The target is a Miro domain-containing protein from Euteleostomi.

Target sequence: MRRDVRILLLGEAQVGKTSLILSLVGEEFPEEVPPRAEEITIPADVTPEKVPTHIVDYSEAEQTDEELRQEIHKANVVCVVYDVSEEATIEKIRTKWIPLVNGGSTRGPRVPIILVGNKSDLRPGSSMEAVLPIMSQFPEIETCVECSAKNLRNISELFYYAQKAVLHPTAPLYDPEAKRVTSCQPG

Starting minibinder: QSFEELVREMHRTLAGFLGALPPFSELMDNIEEYSDEDLDEIADELWEVYKDFMGGGKEYSEEFEKYYKETAKERLKEIKEFKKEIRKWRQ

In silico complex, binder last:
Amino acid sequence: MRRDVRILLLGEAQVGKTSLILSLVGEEFPEEVPPRAEEITIPADVTPEKVPTHIVDYSEAEQTDEELRQEIHKANVVCVVYDVSEEATIEKIRTKWIPLVNGGSTRGPRVPIILVGNKSDLRPGSSMEAVLPIMSQFPEIETCVECSAKNLRNISELFYYAQKAVLHPTAPLYDPEAKRVTSCQPG
Amino acid sequence: QSFEELVREMHRTLAGFLGALPPFSELMDNIEEYSDEDLDEIADELWEVYKDFMGGGKEYSEEFEKYYKETAKERLKEIKEFKKEIRKWRQ
């Protein structure tokens, strides 16, 4: 039986990360958001795998670098949130957030990453082509998801994908010695 | 390209299509209203998009096509059930 799934959300200020988290619980776009959402626990009985899920927000304004390293160490999956309408937040995926996630781990296999494009209501078309080069560069990126906290689009689906990245990872199954050092499941 | 690498590429892109690519990402708003036959049709459409995404001229076995469609349908069912359970929790 798997242990809890711990999801850490990272991203630049003002990408709407905290609004995404609060939209899950309230099923509405919040008018005011705190700098950091309190941790949310989705009970085990809500998920098909019957594993509780913890959603953890990070705030650069409220948390030290040491606290960030501790949250990365505890995380089973990291969601790196960007703003689909702001190119600078997309570049920070490669230049800031992925290195931070990978540099904070003292364990063997890298933690899975979900790229989360928020504010999809502000961009015609999809940002998927814009992030594909980044996904190609970093095999620890499981997929990308576009969301809109404002339009309540793909909010719960984001957390489904994050949970799945932990419970059914797509990392290479071919190398038996690299096979999920942190997780070993029967058959 | 090994089978394991192909399967991984399939999973990564399938999740991306469902999460980030209209019209599939927009269908999730109403996924609870879709019949099993509707999910079959969506899976067929996802397969066509996957072939286009990976580039023309590449041939896939009938076994991989079947695997892809079955996987896509299973993913759609999992998302449908997850949305139902989240709604219950919110109540």

Nothing here rests on measured binding; every structure and outcome is computed.

## Design 1: M28F + F82L

Predicted binding strength for M28F + F82L is lower than for the starting design, our first running best. In binder helix 2, F28 lies against target E157 just as methionine does. In helix 4, L82 keeps target Y160 but loses S156, so the smaller side chain may underfill this site.

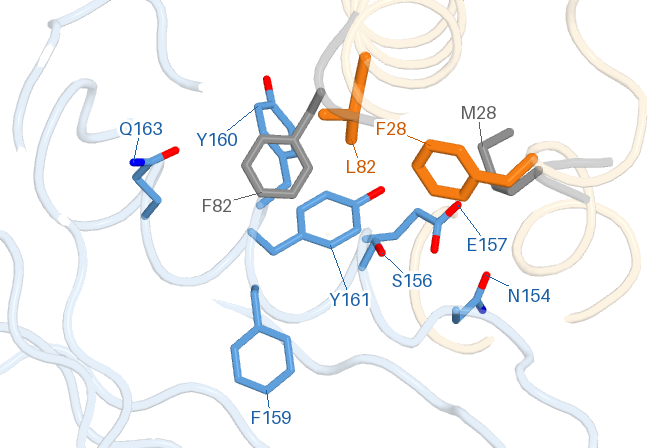
M28F + F82L near target S156, E157 and Y160, with old side chains gray, new ones orange and target residues blue. Each close-up shows one of several predicted models, with close polar atoms joined by dashes; some don't hold up in repeat predictions, and the text doesn't count them.

## Design 2: R8F + R12E

With R8F + R12E, binding is expected to stay about level with the running best, which stands. In helix 1, F8 trades target P172 for Y174. E12 rests on target M135 but cannot donate arginine's hydrogen bonds to the M135 and I141 backbone. The new packing may offset that loss.

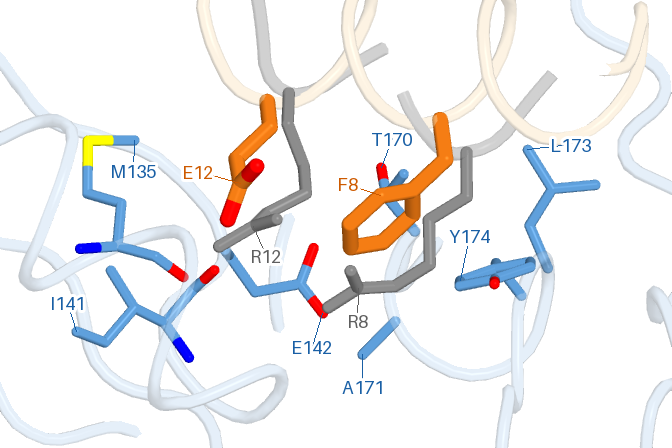
R8F + R12E near target M135, I141, T170 and Y174.

## Design 3: R12Y + E26L

For R12Y + E26L, predicted binding goes down. Y12 leans on target E142 without arginine's hydrogen bonds, while L26 in helix 2 reduces a salt bridge with target R153 to simple packing. Either polar loss could be responsible.

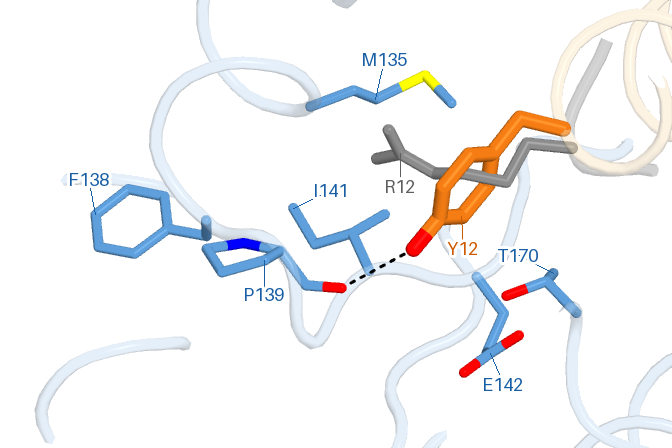
R12Y near target M135, I141 and E142.

## Design 4: M54I + E85K

The M54I + E85K binder is modelled to bind more strongly and becomes the running best. In helix 3, I54 reaches target L132, where methionine has no lasting contact. K85 in helix 4 still packs against target V46 but brings a like charge near K50, so the added hydrophobic contact seems the likelier benefit, though neither mutation is tested alone.

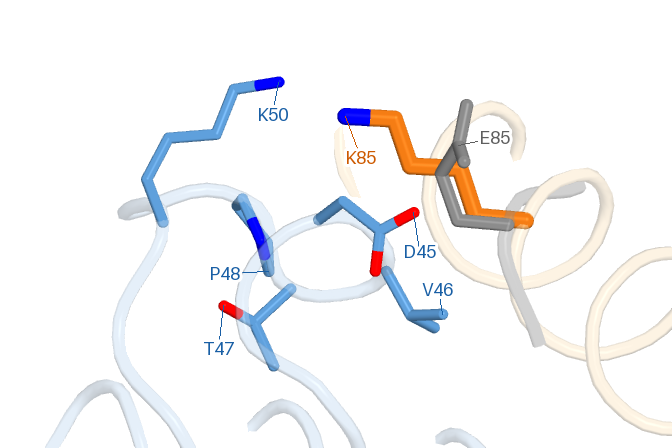
E85K near target V46 and K50.

## Design 5: F53Y + K83R

F53Y + K83R leaves predicted affinity essentially as is, and neither mutation is kept. Y53 in helix 3 holds target M128 but lets go of E129 and L132. In helix 4, R83 preserves lysine's salt bridge to target E157, suggesting that either positive side chain serves.

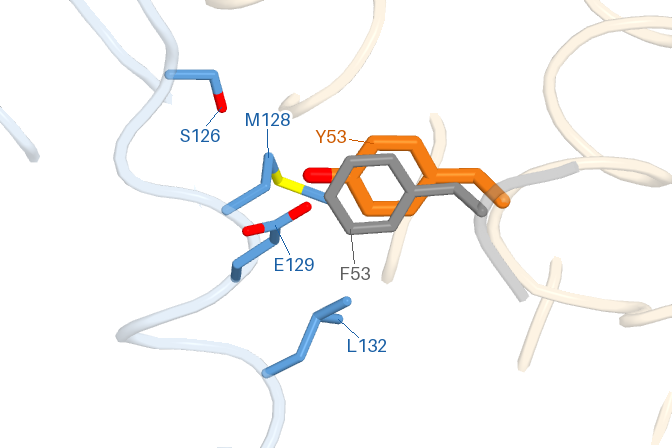
F53Y near target M128, E129 and L132.

## Design 6: F53M + F82Q

Binding strength for F53M + F82Q is predicted to be far below the running best. M53 only grazes target L132. The F82 ring nestles among target T47, P48, S156 and Y160, whereas polar Q82 retains just Y160, plausibly leaving a largely nonpolar site unfilled.

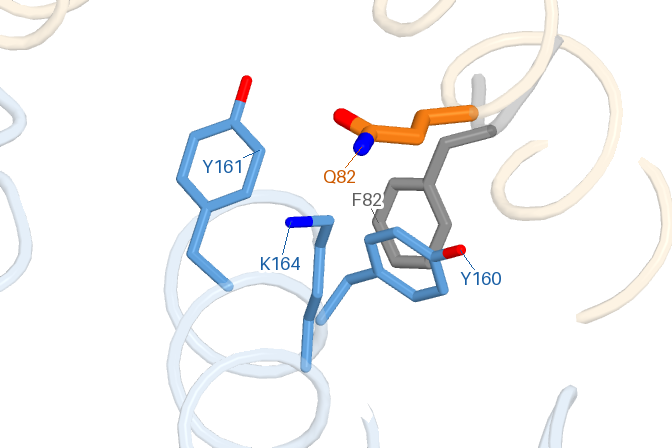
F82Q near target Y160, Y161 and K164, with the old binder laid onto the new pose.

## Design 7: R12V + S25E

With R12V + S25E, binding is expected to decrease sharply. In the running best, R12 donates hydrogen bonds to the target backbone at M135, F138 and I141, which valine's short hydrocarbon side chain cannot do. E25 in helix 2 gains a salt bridge with target R153, apparently too little to compensate.

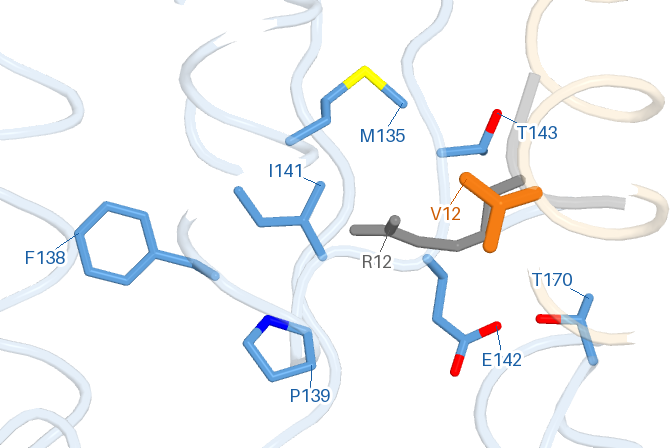
R12V near target M135, F138 and I141.

## Design 8: R12E + Y67P

For R12E + Y67P, predicted binding falls a long way. E12 has no stable target contact, and the pose shifts. Neither residue at binder position 67 engages the target, but proline could disrupt helix 4. Since R12E is tolerated in design 2, I would not blame it alone.

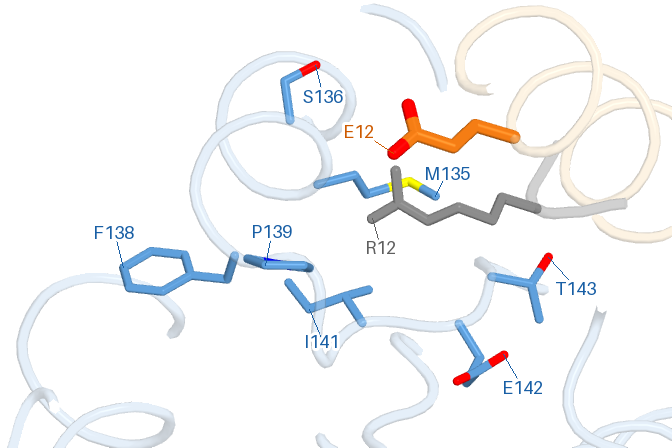
R12E near target M135, F138, I141 and T143.

## Design 9: R8L + F82V

The R8L + F82V binder is modelled to bind more weakly than the running best. L8 touches target T170 but forfeits arginine's hydrogen bond to the P139 backbone. V82 keeps target P48 and Y160 while losing T47 and S156, again hinting that this site needs bulk.

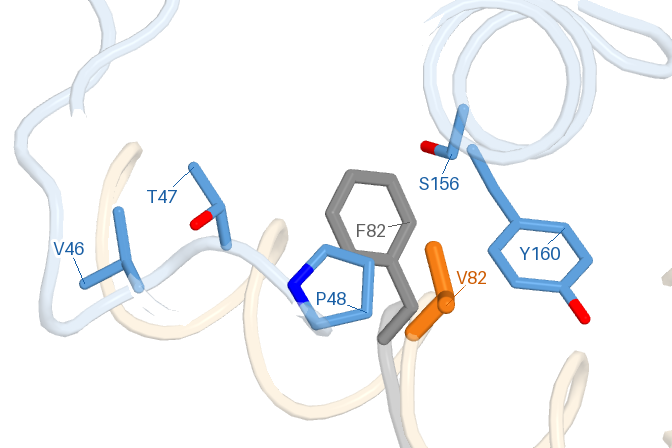
F82V near target T47, P48, S156 and Y160.

## Design 10: K85I + I86N

K85I + I86N weakens predicted affinity. I85 removes the like charge near target K50 and adds contact with T47, which looks harmless. Its neighbor N86, however, exchanges packing on target I42, V46 and S156 for a hydrogen bond to S156, probably a poor trade on this hydrophobic surface.

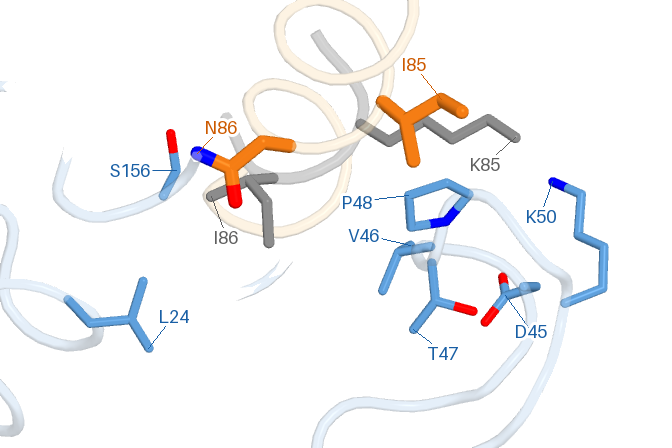
K85I + I86N near target V46, T47, K50 and S156.

## Design 11: R8N + G19P

Computed binding strength for R8N + G19P is much lower than for the running best. N8 loses the hydrogen bond to target P139 and merely brushes T170 and A171. P19 gives up glycine's backbone hydrogen bond to target N154, and its rigid ring may distort this part of helix 1.

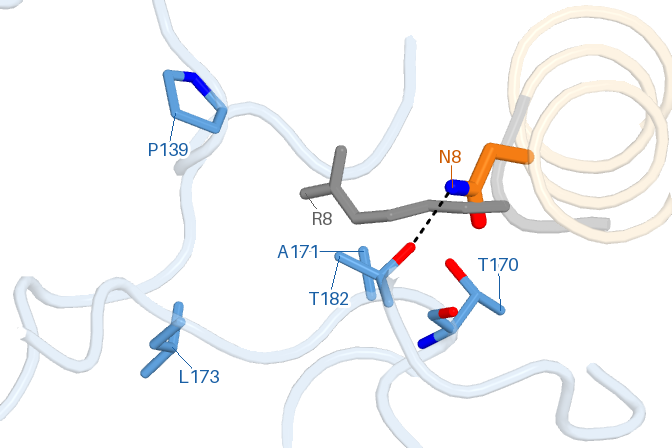
R8N near target P139, T170 and A171.

## Design 12: R12V + I86V

With R12V + I86V, binding is expected to drop steeply. V12 hardly reaches the target and makes none of arginine's hydrogen bonds. V86, one carbon smaller than isoleucine, keeps target S156 but loses I42 and V46. Both helices probably suffer.

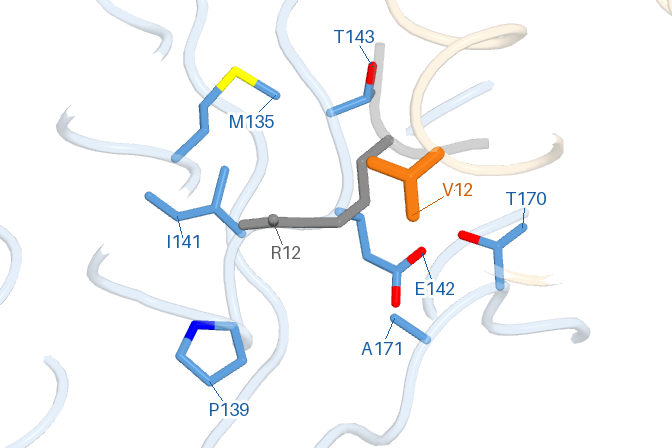
R12V near target M135, I141, E142 and T143.

## Design 13: F17G + E26N

For F17G + E26N, predicted binding goes down. Glycine removes the helix 1 ring that rests on target M128 and may also loosen the helix. N26 hydrogen-bonds to target R153, which E26 scarcely contacts in the running best, so position 17 is the likelier cause.

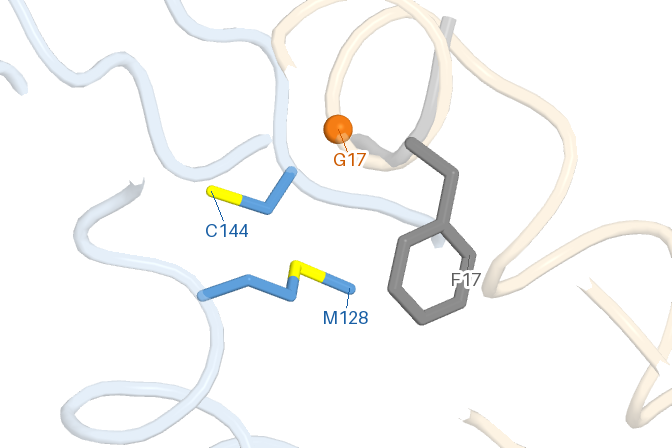
F17G near target M128 and C144.

## Design 14: F53G + R75Q

The F53G + R75Q binder is modelled to bind about as strongly as the running best, which stays. G53 abandons target M128, E129 and L132. In helix 4, Q75 moves a hydrogen bond from target Y160 to Y161 and removes the positive charge beside K164. Either the effects cancel or F53 matters less than its contacts suggest.

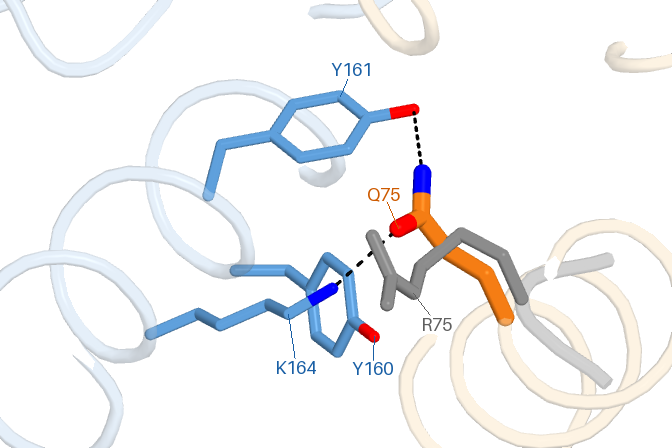
R75Q near target Y160, Y161 and K164.

## Design 15: F53M + I86N

F53M + I86N lowers predicted affinity. M53 retains only target E129, N86 gives up its predecessor's packing and just skims target P48, and the pose shifts. Given that design 14 tolerates glycine at 53, I suspect the loss of I86.

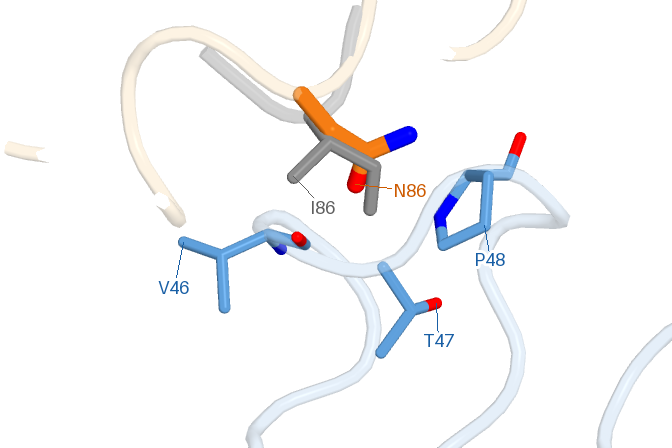
I86N near target V46, T47 and P48, with the old binder laid onto the new pose.

## Design 16: A15P + A20G

Predicted binding strength for A15P + A20G is higher, making this the running best. In helix 1, P15 keeps alanine's contact with target Y161 and adds T143, while G20 largely withdraws from target E146. Proline usually strains a helix, but here its ring may improve the fit; glycine's share is unclear.

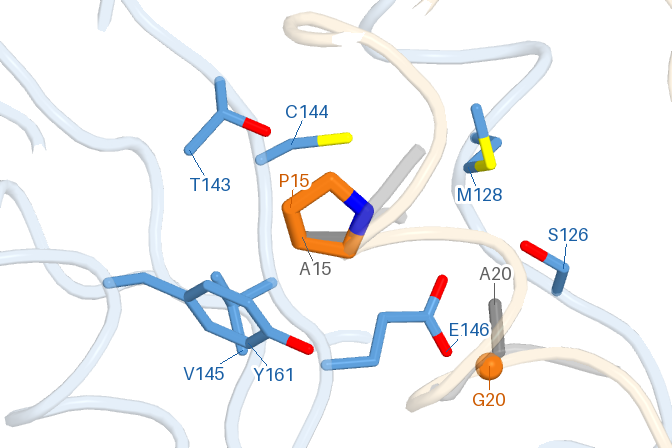
A15P + A20G near target T143, E146 and Y161.

## Design 17: P22E + R75D

With P22E + R75D, binding is expected to increase, and both mutations join the running best. E22, in the loop after helix 1, forms a salt bridge with target R153 that proline cannot. D75 turns repulsion from target K164 into a salt bridge and hydrogen-bonds to Y160 and Y161. Although binder E78 loses its own bridge to K164, better charge matching plausibly explains the gain.

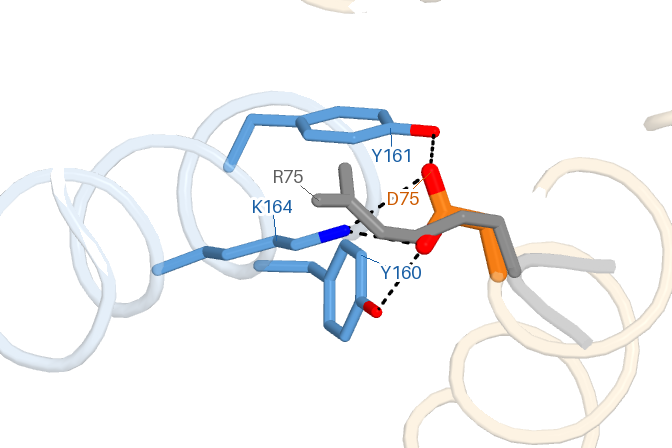
R75D near target Y160, Y161 and K164.

## Design 18: K85H + W89I

For K85H + W89I, predicted binding declines. H85 eases the like-charge pairing with target K50 and adds T47. Further along helix 4, I89 keeps target I42 and V46 but loses V25 and P43, so tryptophan's broad ring is probably missed.

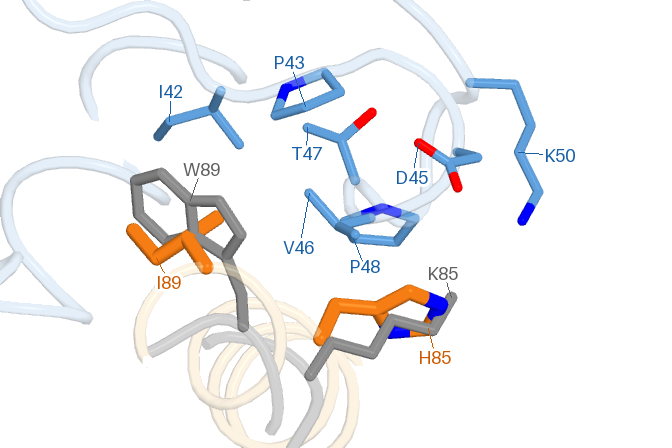
K85H + W89I near target I42, P43, V46 and K50.

## What the target wants

The best overall is design 17, carrying A15P + A20G + P22E + M54I + R75D + E85K. It has a confidently modelled interface and is predicted to bind far better than the start.

Final sequence: QSFEELVREMHRTLPGFLGGLEPFSELMDNIEEYSDEDLDEIADELWEVYKDFIGGGKEYSEEFEKYYKETAKEDLKEIKEFKKKIRKWRQ

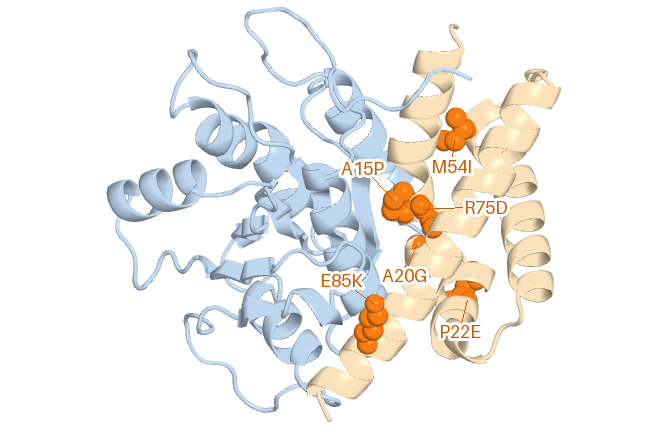
The final complex, target pale blue and binder pale orange, with side chains that differ from the start as orange spheres.

Mutations come in pairs throughout, so individual preferences are inferences. On binder helix 1, the predictions favor R8 and especially R12 donating hydrogen bonds to the target backbone between M135 and I141, although F8 with E12 is tolerated. They also favor P15 against target T143 and Y161, accompanied by G20, and F17 on target M128.

On helix 4, they favor large hydrophobic side chains: F82 between target P48 and Y160, and I86 and W89 over target I42 and V46. Charges should complement the target, with acidic binder residues 22 and 75 facing R153 and K164, and a basic residue at 83 facing E157. On helix 3, position 53 looks more forgiving, and I54 arrives with K85 in a favorable pair.

The predictions argue against smaller or polar replacements at binder positions 82 and 86, and against shrinking W89, valine at 12, glycine at 17, and proline at 19 or 67.